Editing an antibody Fv against a thioesterase

The starting design is an antibody Fv that sits on a patch, made mostly of loops, of a thioesterase from unclassified Gammaproteobacteria.

Target: MGDPRTDLQNKIRGAIPISEAMQFSIEELGPLSIMVRAPLAPNVNIHGTGFAGSIYSIAVLAGWGLSMHIMDQLDMNGELVVSRAEIKYRAPVTGSIECRAVVGDAESREFQDNFNDTGKGRLSLTIEVGDAPQAVLSGTFYAVAKS

Starting design: VH: DVQLQESGPSLVKPSQTLSLTCSVTGDPSSINLLSWIRKFPGNRLEYMGYVSYAGYAYYNPSLKSRISITRDTSKNQYYLDLNSVTTEDTATYYCANADFDYWGQGTLVTVSA VL: DIVLTQSPATLSVTPGNSVSLSCRASQSDDLLIHWYQQKSHESPRLLIKYDSKLESGIPSRFRGRGRGTRFRLSINSVETEDFGMYFCQQISLLPFTFGGGTKLEIK

In silico complex, binder last:
Amino acid sequence: MGDPRTDLQNKIRGAIPISEAMQFSIEELGPLSIMVRAPLAPNVNIHGTGFAGSIYSIAVLAGWGLSMHIMDQLDMNGELVVSRAEIKYRAPVTGSIECRAVVGDAESREFQDNFNDTGKGRLSLTIEVGDAPQAVLSGTFYAVAKS
Amino acid sequence: DVQLQESGPSLVKPSQTLSLTCSVTGDPSSINLLSWIRKFPGNRLEYMGYVSYAGYAYYNPSLKSRISITRDTSKNQYYLDLNSVTTEDTATYYCANADFDYWGQGTLVTVSA
Amino acid sequence: DIVLTQSPATLSVTPGNSVSLSCRASQSDDLLIHWYQQKSHESPRLLIKYDSKLESGIPSRFRGRGRGTRFRLSINSVETEDFGMYFCQQISLLPFTFGGGTKLEIK
């Protein structure tokens, strides 16, 4: 009966101490979607907008968190790593840092099937920061079976 | 909601400093940075610069040697100083918040002998 | 500086008809644009943020679109209150420059 959103947030906060300094929170969590928020204040740059390093980190945590959530739903017993990420900054983030990611049903099935067949599953995510979006992270996340 | 209001002289002589104040009411804590924009006769808009909550400022390079944007946190006020004005600085001056969804009503400043 | 070229400079329209206003950036792809309406003796009113996001309280007849360096503001079934100046602004690269404006007028 636990809230999977709260459980995932606590797991990330416990495992990744810098996420507490950024005040990372999971605001929405669907079966194949996530929205993560961090306030501007602890993540502000010299110009009063979002610090690029924080934006990147929060976006990666959104992708990592969604990938973990999908693994939990599919009973995939593995370790999750980020192998590649690229971010493009399109405009300053002037309010809360809000990161969204969505995975399609076919991609989720392929992720699970490859993991079951080979011991590795791959998920390529696009994480959008802000409504514009003001930044876009393209990341590759691997689940590797525990042996 | 936040309200922004420009104030200052409506007439400034050439070679003097134009000094304007933007006063913030309603929800002043929602202002993370404050921008100044001006509109010339003929409907041309120019982004002048901003100052952040921490006091760091950006100035449009076209104005860099003449412009200063500052704030007073105790008064919830933001200031624009433009030095050595000419008749070409005649414009309506606006302040706006970071997201540009709140603007002051604007103040017309005429530079004339 | 990014130059925004708005066209046409003046657009005459009969109320009830639809219009489309153009804003073109001089260089740099992947820019984000705000659109404003400004009536005589008023401050600019934000209509569309980030190319296509309708600002709260703005009628749905306003629609923004864009990609790369080319952006458009559409007004479906123009109403008499829509006449005035329209400006685009890029908010990606400082200074956050404005277009020269399009005047929307009756007829």

Numbering runs sequentially along each chain rather than by an antibody convention. All structures and binding effects here are computed, not measured.

Heavy-chain Tyr50 and Ser52 meet target His47, Tyr56 covers target Ile46, and Asn32, Ala98 and Asp99 surround target Thr94. Light-chain Asp30, Leu32 and Ser92 gather at target Arg90, while Tyr50 and Lys53 face the target stretch from Asp131 to Gln134. This is the first incumbent, the best design so far, on which edits are made and judged.

Heavy-chain Y56I/D99S with light-chain Y50K ranks far worse. Heavy-chain Tyr56 originally rests on target Ile46, heavy-chain Asp99 hydrogen-bonds to target Thr94, and light-chain Tyr50 bonds to target Gln134. The edited Fv cannot be placed reliably, so no single change can be blamed.

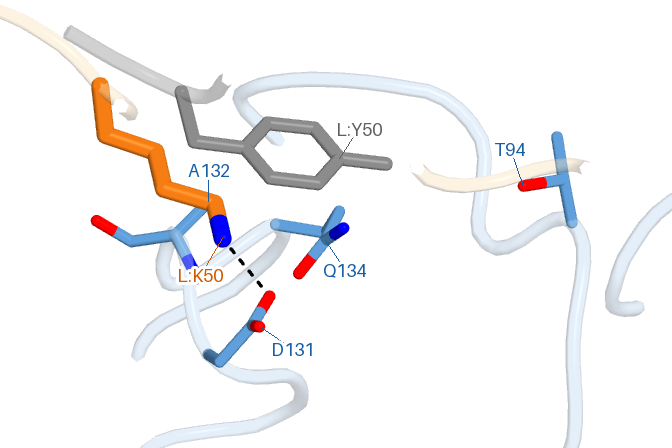
Light-chain Y50K near target Ala132 and Gln134, with the old side chain gray, the new one orange and target residues blue. In every panel, a dashed line is a polar contact in that particular model; the description keeps to bonds found in a majority of the models.

Heavy-chain D99Y with light-chain D29G/D51N ranks about level, and the incumbent stays. Heavy-chain Tyr99 only grazes target Thr94 and Gly95, suggesting that the aspartate's hydrogen bond is dispensable. Both light-chain positions have marginal contact to begin with.

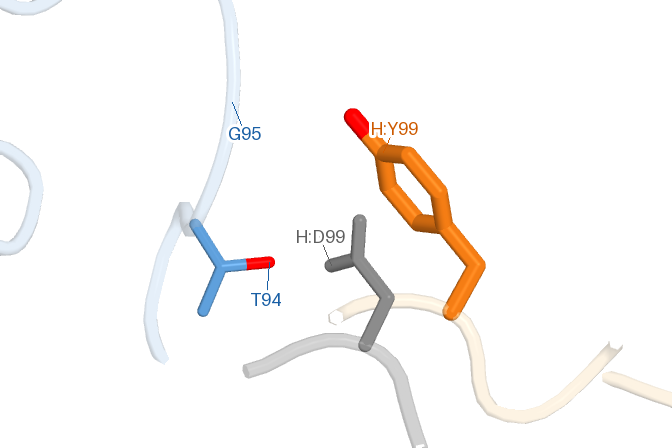
Heavy-chain D99Y beside target Thr94 and Gly95.

Heavy-chain S52L with light-chain S92M is predicted to impair binding severely. The heavy-chain serine lies against target His47, and the light-chain serine hydrogen-bonds to the backbone of target Arg90. Larger side chains without a hydroxyl may crowd these spots, though no dependable structure emerges to show it.

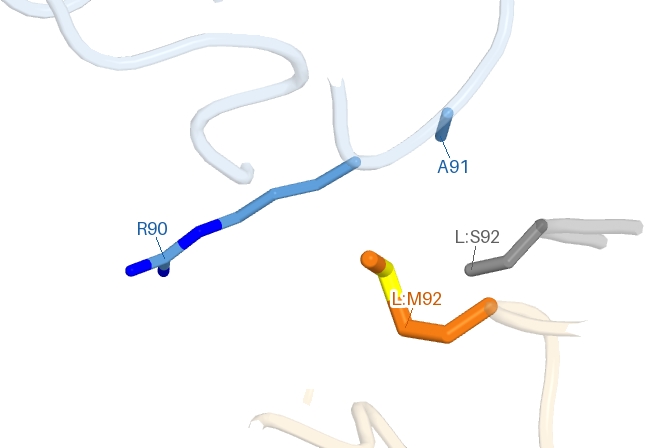
Light-chain S92M beside target Arg90 and Ala91.

Heavy-chain Y56I/D99A ranks better and becomes the incumbent. Ile56 keeps a nonpolar contact with target Ile46, while Ala99 gives up the bond to target Thr94. Removing a charge that is costly to bury might help, but the edits are not separated. Since Y56I is tolerated here, suspicion for the earlier drop shifts toward light-chain Y50K.

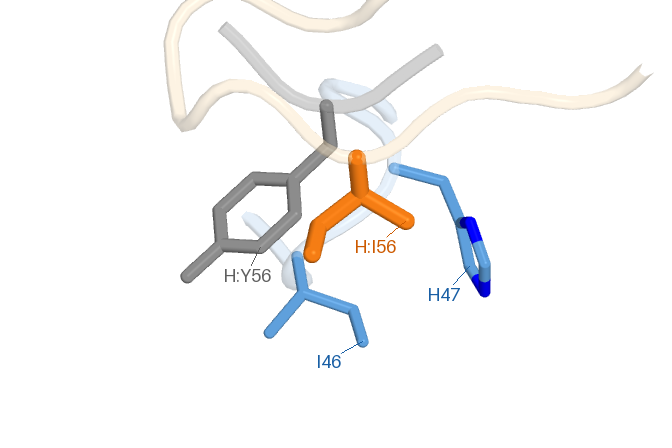
Heavy-chain Y56I beside target Ile46 and His47.

Light-chain Y50F/S92R ranks far below the incumbent. Phenylalanine keeps the ring but lacks the hydroxyl for bonding to target Gln134, and arginine puts bulk and positive charge beside target Arg90. Either could explain why the Fv finds no convincing placement.

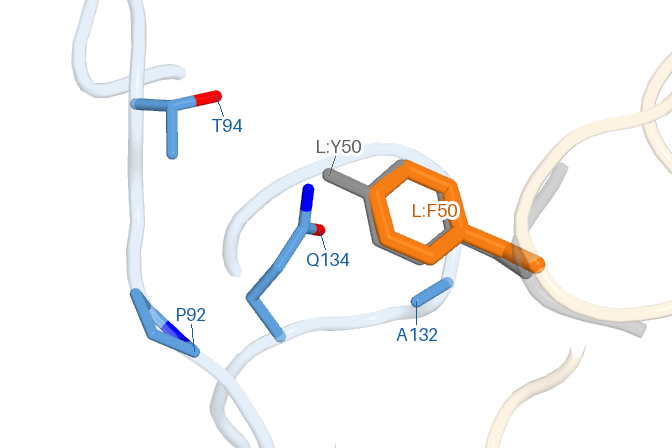
Light-chain Y50F with target Pro92, Thr94, Ala132 and Gln134.

With light-chain D30N/L32K, predicted binding is greatly impaired. In the incumbent, Asp30 forms a salt bridge with target Arg90, and Leu32 lies against target Arg90 and Ala132. The new arrangement is uncertain, but removing an acid and adding a base plausibly repels that arginine.

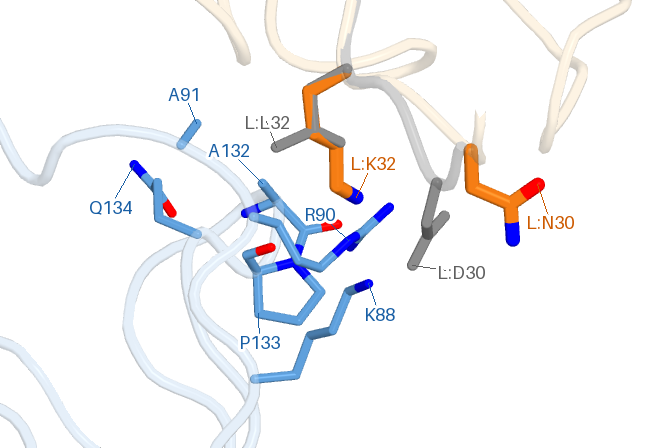
Light-chain D30N/L32K laid onto the earlier pose, near target Lys88, Arg90 and Ala132.

Light-chain D30E/L32D also ranks far worse, with no trustworthy pose. Extra negative charge might seem to suit target Arg90, but an arginine also has a nonpolar stem. Both designs put a charge in place of light-chain Leu32, which suggests its hydrophobic contact matters, although both alter Asp30 too.

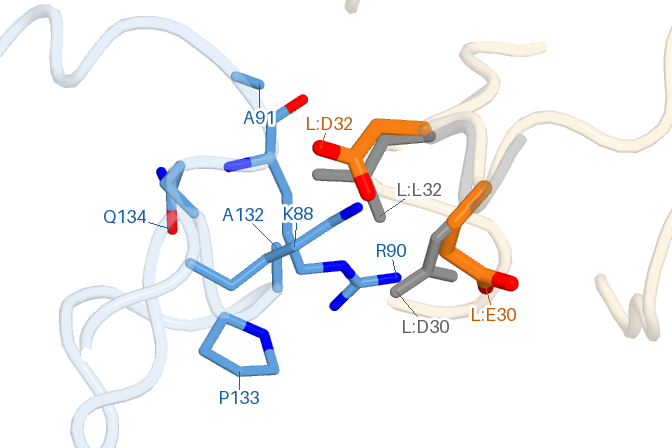
Light-chain D30E/L32D laid onto the earlier pose, near target Lys88, Arg90 and Ala132.

Heavy-chain L33F with light-chain K53R ranks worse, and the Fv docks differently. Heavy-chain Leu33 skims target His47 and Thr49, whereas Phe33 lands among target Pro31, Leu32, Gln73 and Leu74. Light-chain residue 53 leaves target Asp131 for a faint contact with Glu128. These contacts describe the move without revealing its cause.

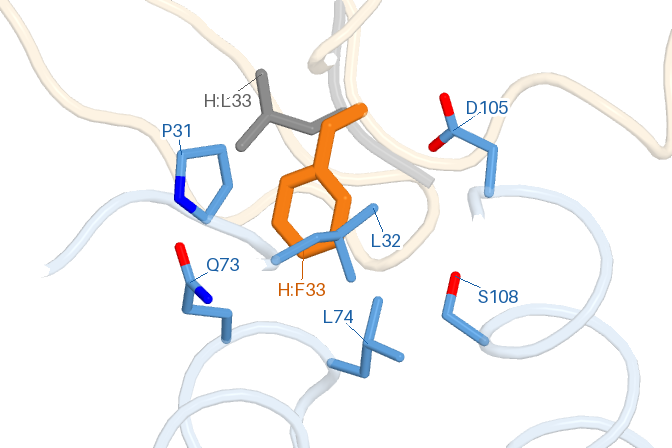
Heavy-chain L33F near target Pro31, Leu32, Gln73 and Leu74, with the old binder laid onto the new pose.

Heavy-chain L33F/I56Y/F100W is predicted to improve binding, and all three edits carry forward. Phe33 now presses on target Thr49 at the original site, and the restored Tyr56 spans target Ile46 and His47. Trp100, like the phenylalanine before it, makes no lasting contact. Heavy-chain Asn32 gains hydrogen bonds to the target backbone at Gly48 and Thr94. The rings at 33 and 56 may fill space that the aliphatic side chains leave open.

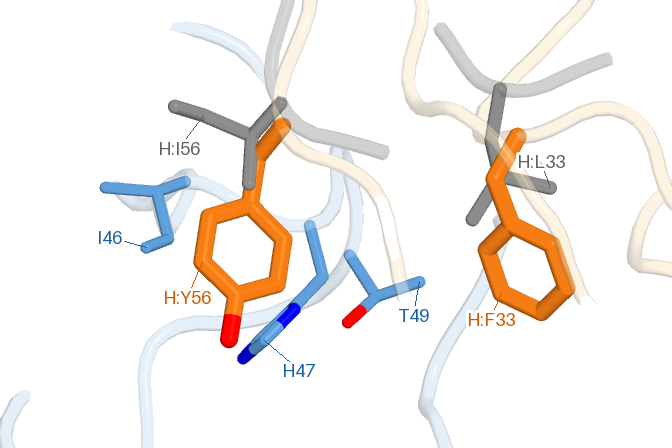
Heavy-chain L33F/I56Y beside target Ile46, His47 and Thr49.

Light-chain I91V/P95Q ranks better and takes over as incumbent. Valine, like isoleucine, just brushes target Ala91 and Pro92, and light-chain position 95 has no consistent contact before or after. The contacts do not explain this gain.

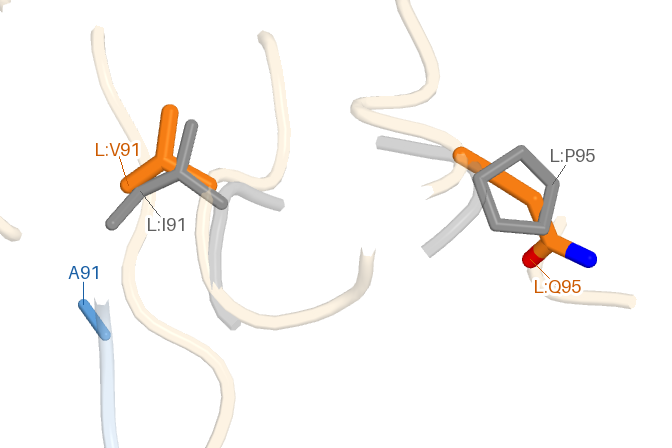
Light-chain I91V/P95Q with target Ala91.

Heavy-chain N32H/F33N leaves the ranking essentially unchanged and is not kept. His32 loses the asparagine's backbone bonds and leans on target Leu40, Ala41 and Gly48. Asn33 trades packing against target Thr49 for a hydrogen bond to the backbone of target His47. Gains and losses appear to cancel.

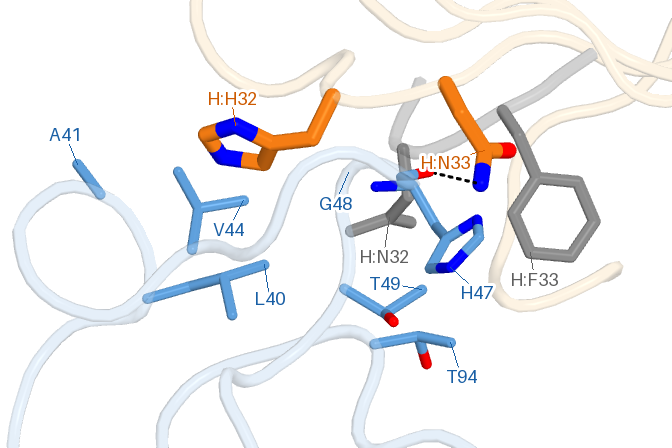
Heavy-chain N32H/F33N among target Leu40, Ala41, His47, Gly48 and Thr49.

Heavy-chain N32L with light-chain L32E/Y50K ranks far worse and yields no credible pose. Leucine's side chain cannot reproduce the bonds from heavy-chain Asn32 to target Gly48 and Thr94. The light-chain edits again put charges where leucine meets target Arg90 and tyrosine meets target Ala132 and Gln134, a likely contributor.

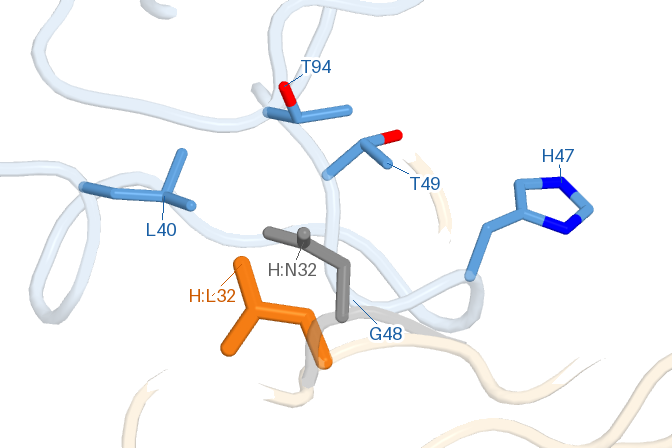
Heavy-chain N32L laid onto the earlier pose, near target Gly48, Thr49 and Thr94.

Heavy-chain A98P with light-chain L94M improves predicted binding, giving a new incumbent. Heavy-chain Pro98 sits against target Thr94, which alanine hardly reaches. Light-chain Met94 reaches target Thr49 and Pro92, where leucine has no stable contact. Heavy-chain Phe33 spreads onto target Gly48 and Thr94 as heavy-chain Asn32 loses its backbone bonds, so added packing seems to outweigh lost hydrogen bonding.

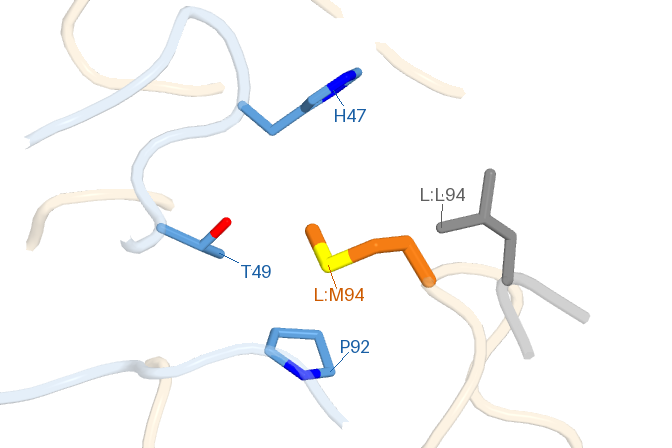
Light-chain L94M beside target His47, Thr49 and Pro92.

Heavy-chain P98V with light-chain S92P ranks far worse. The Fv shifts, taking heavy-chain residue 98 from target Thr94 to Pro31, and light-chain residue 92 from target Arg90 to Glu28. Proline, like methionine and arginine earlier, removes the serine hydroxyl, so losing the bond to the Arg90 backbone is a plausible common cause.

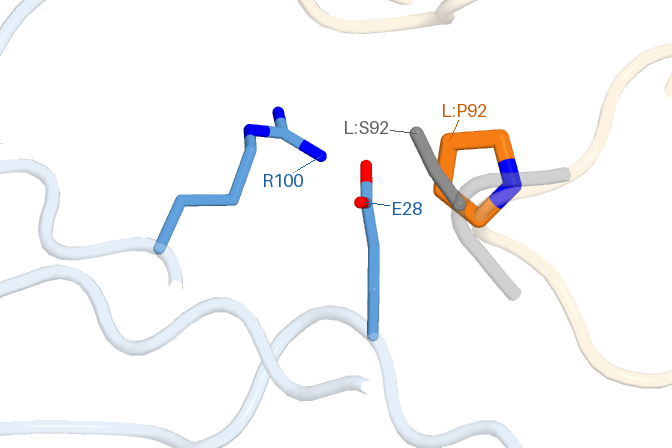
Light-chain S92P near target Glu28 and Arg100, with the old binder laid onto the new pose.

The best design overall carries heavy-chain L33F/A98P/D99A/F100W and light-chain I91V/L94M/P95Q. It ranks far better than the start, and its interface is predicted with confidence.

Final design: VH: DVQLQESGPSLVKPSQTLSLTCSVTGDPSSINFLSWIRKFPGNRLEYMGYVSYAGYAYYNPSLKSRISITRDTSKNQYYLDLNSVTTEDTATYYCANPAWDYWGQGTLVTVSA VL: DIVLTQSPATLSVTPGNSVSLSCRASQSDDLLIHWYQQKSHESPRLLIKYDSKLESGIPSRFRGRGRGTRFRLSINSVETEDFGMYFCQQVSLMQFTFGGGTKLEIK

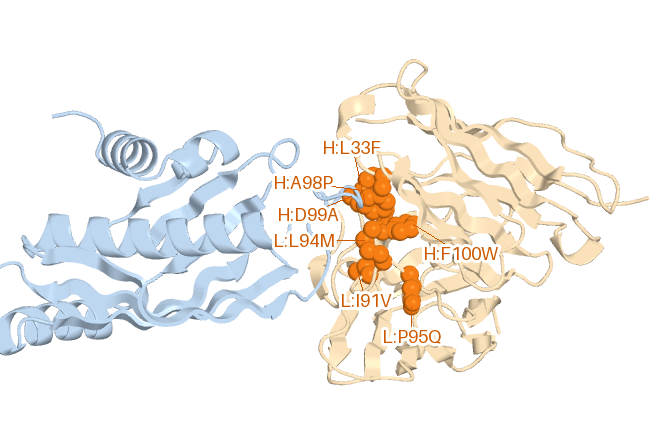
The final complex, with the target pale blue, the binder pale orange and side chains that differ from the start as orange spheres.

Around target Arg90, the predictions favor keeping the light-chain chemistry: Asp30 for salt bridges to target Lys88 and Arg90, nonpolar Leu32 against the arginine, and small Ser92 bonding to its backbone. Nearby, light-chain Tyr50 supplies a ring and hydroxyl for target Ala132 and Gln134. Every design that alters these residues ranks far worse, though none is edited alone.

Elsewhere the predictions favor close packing. Heavy-chain Tyr50, Ser52 and Tyr56 hold target Ile46 and His47, while heavy-chain Phe33 and Pro98 and light-chain Met94 bring nonpolar surface to target Thr49, Pro92 and Thr94. Heavy-chain positions 32, 33 and 56 tolerate some variety, and 99 needs no acid. The changes to avoid, on this evidence, are charge at light-chain 32 or 50, loss of the hydroxyl at light-chain 50 or 92, and possibly bulk at heavy-chain 52.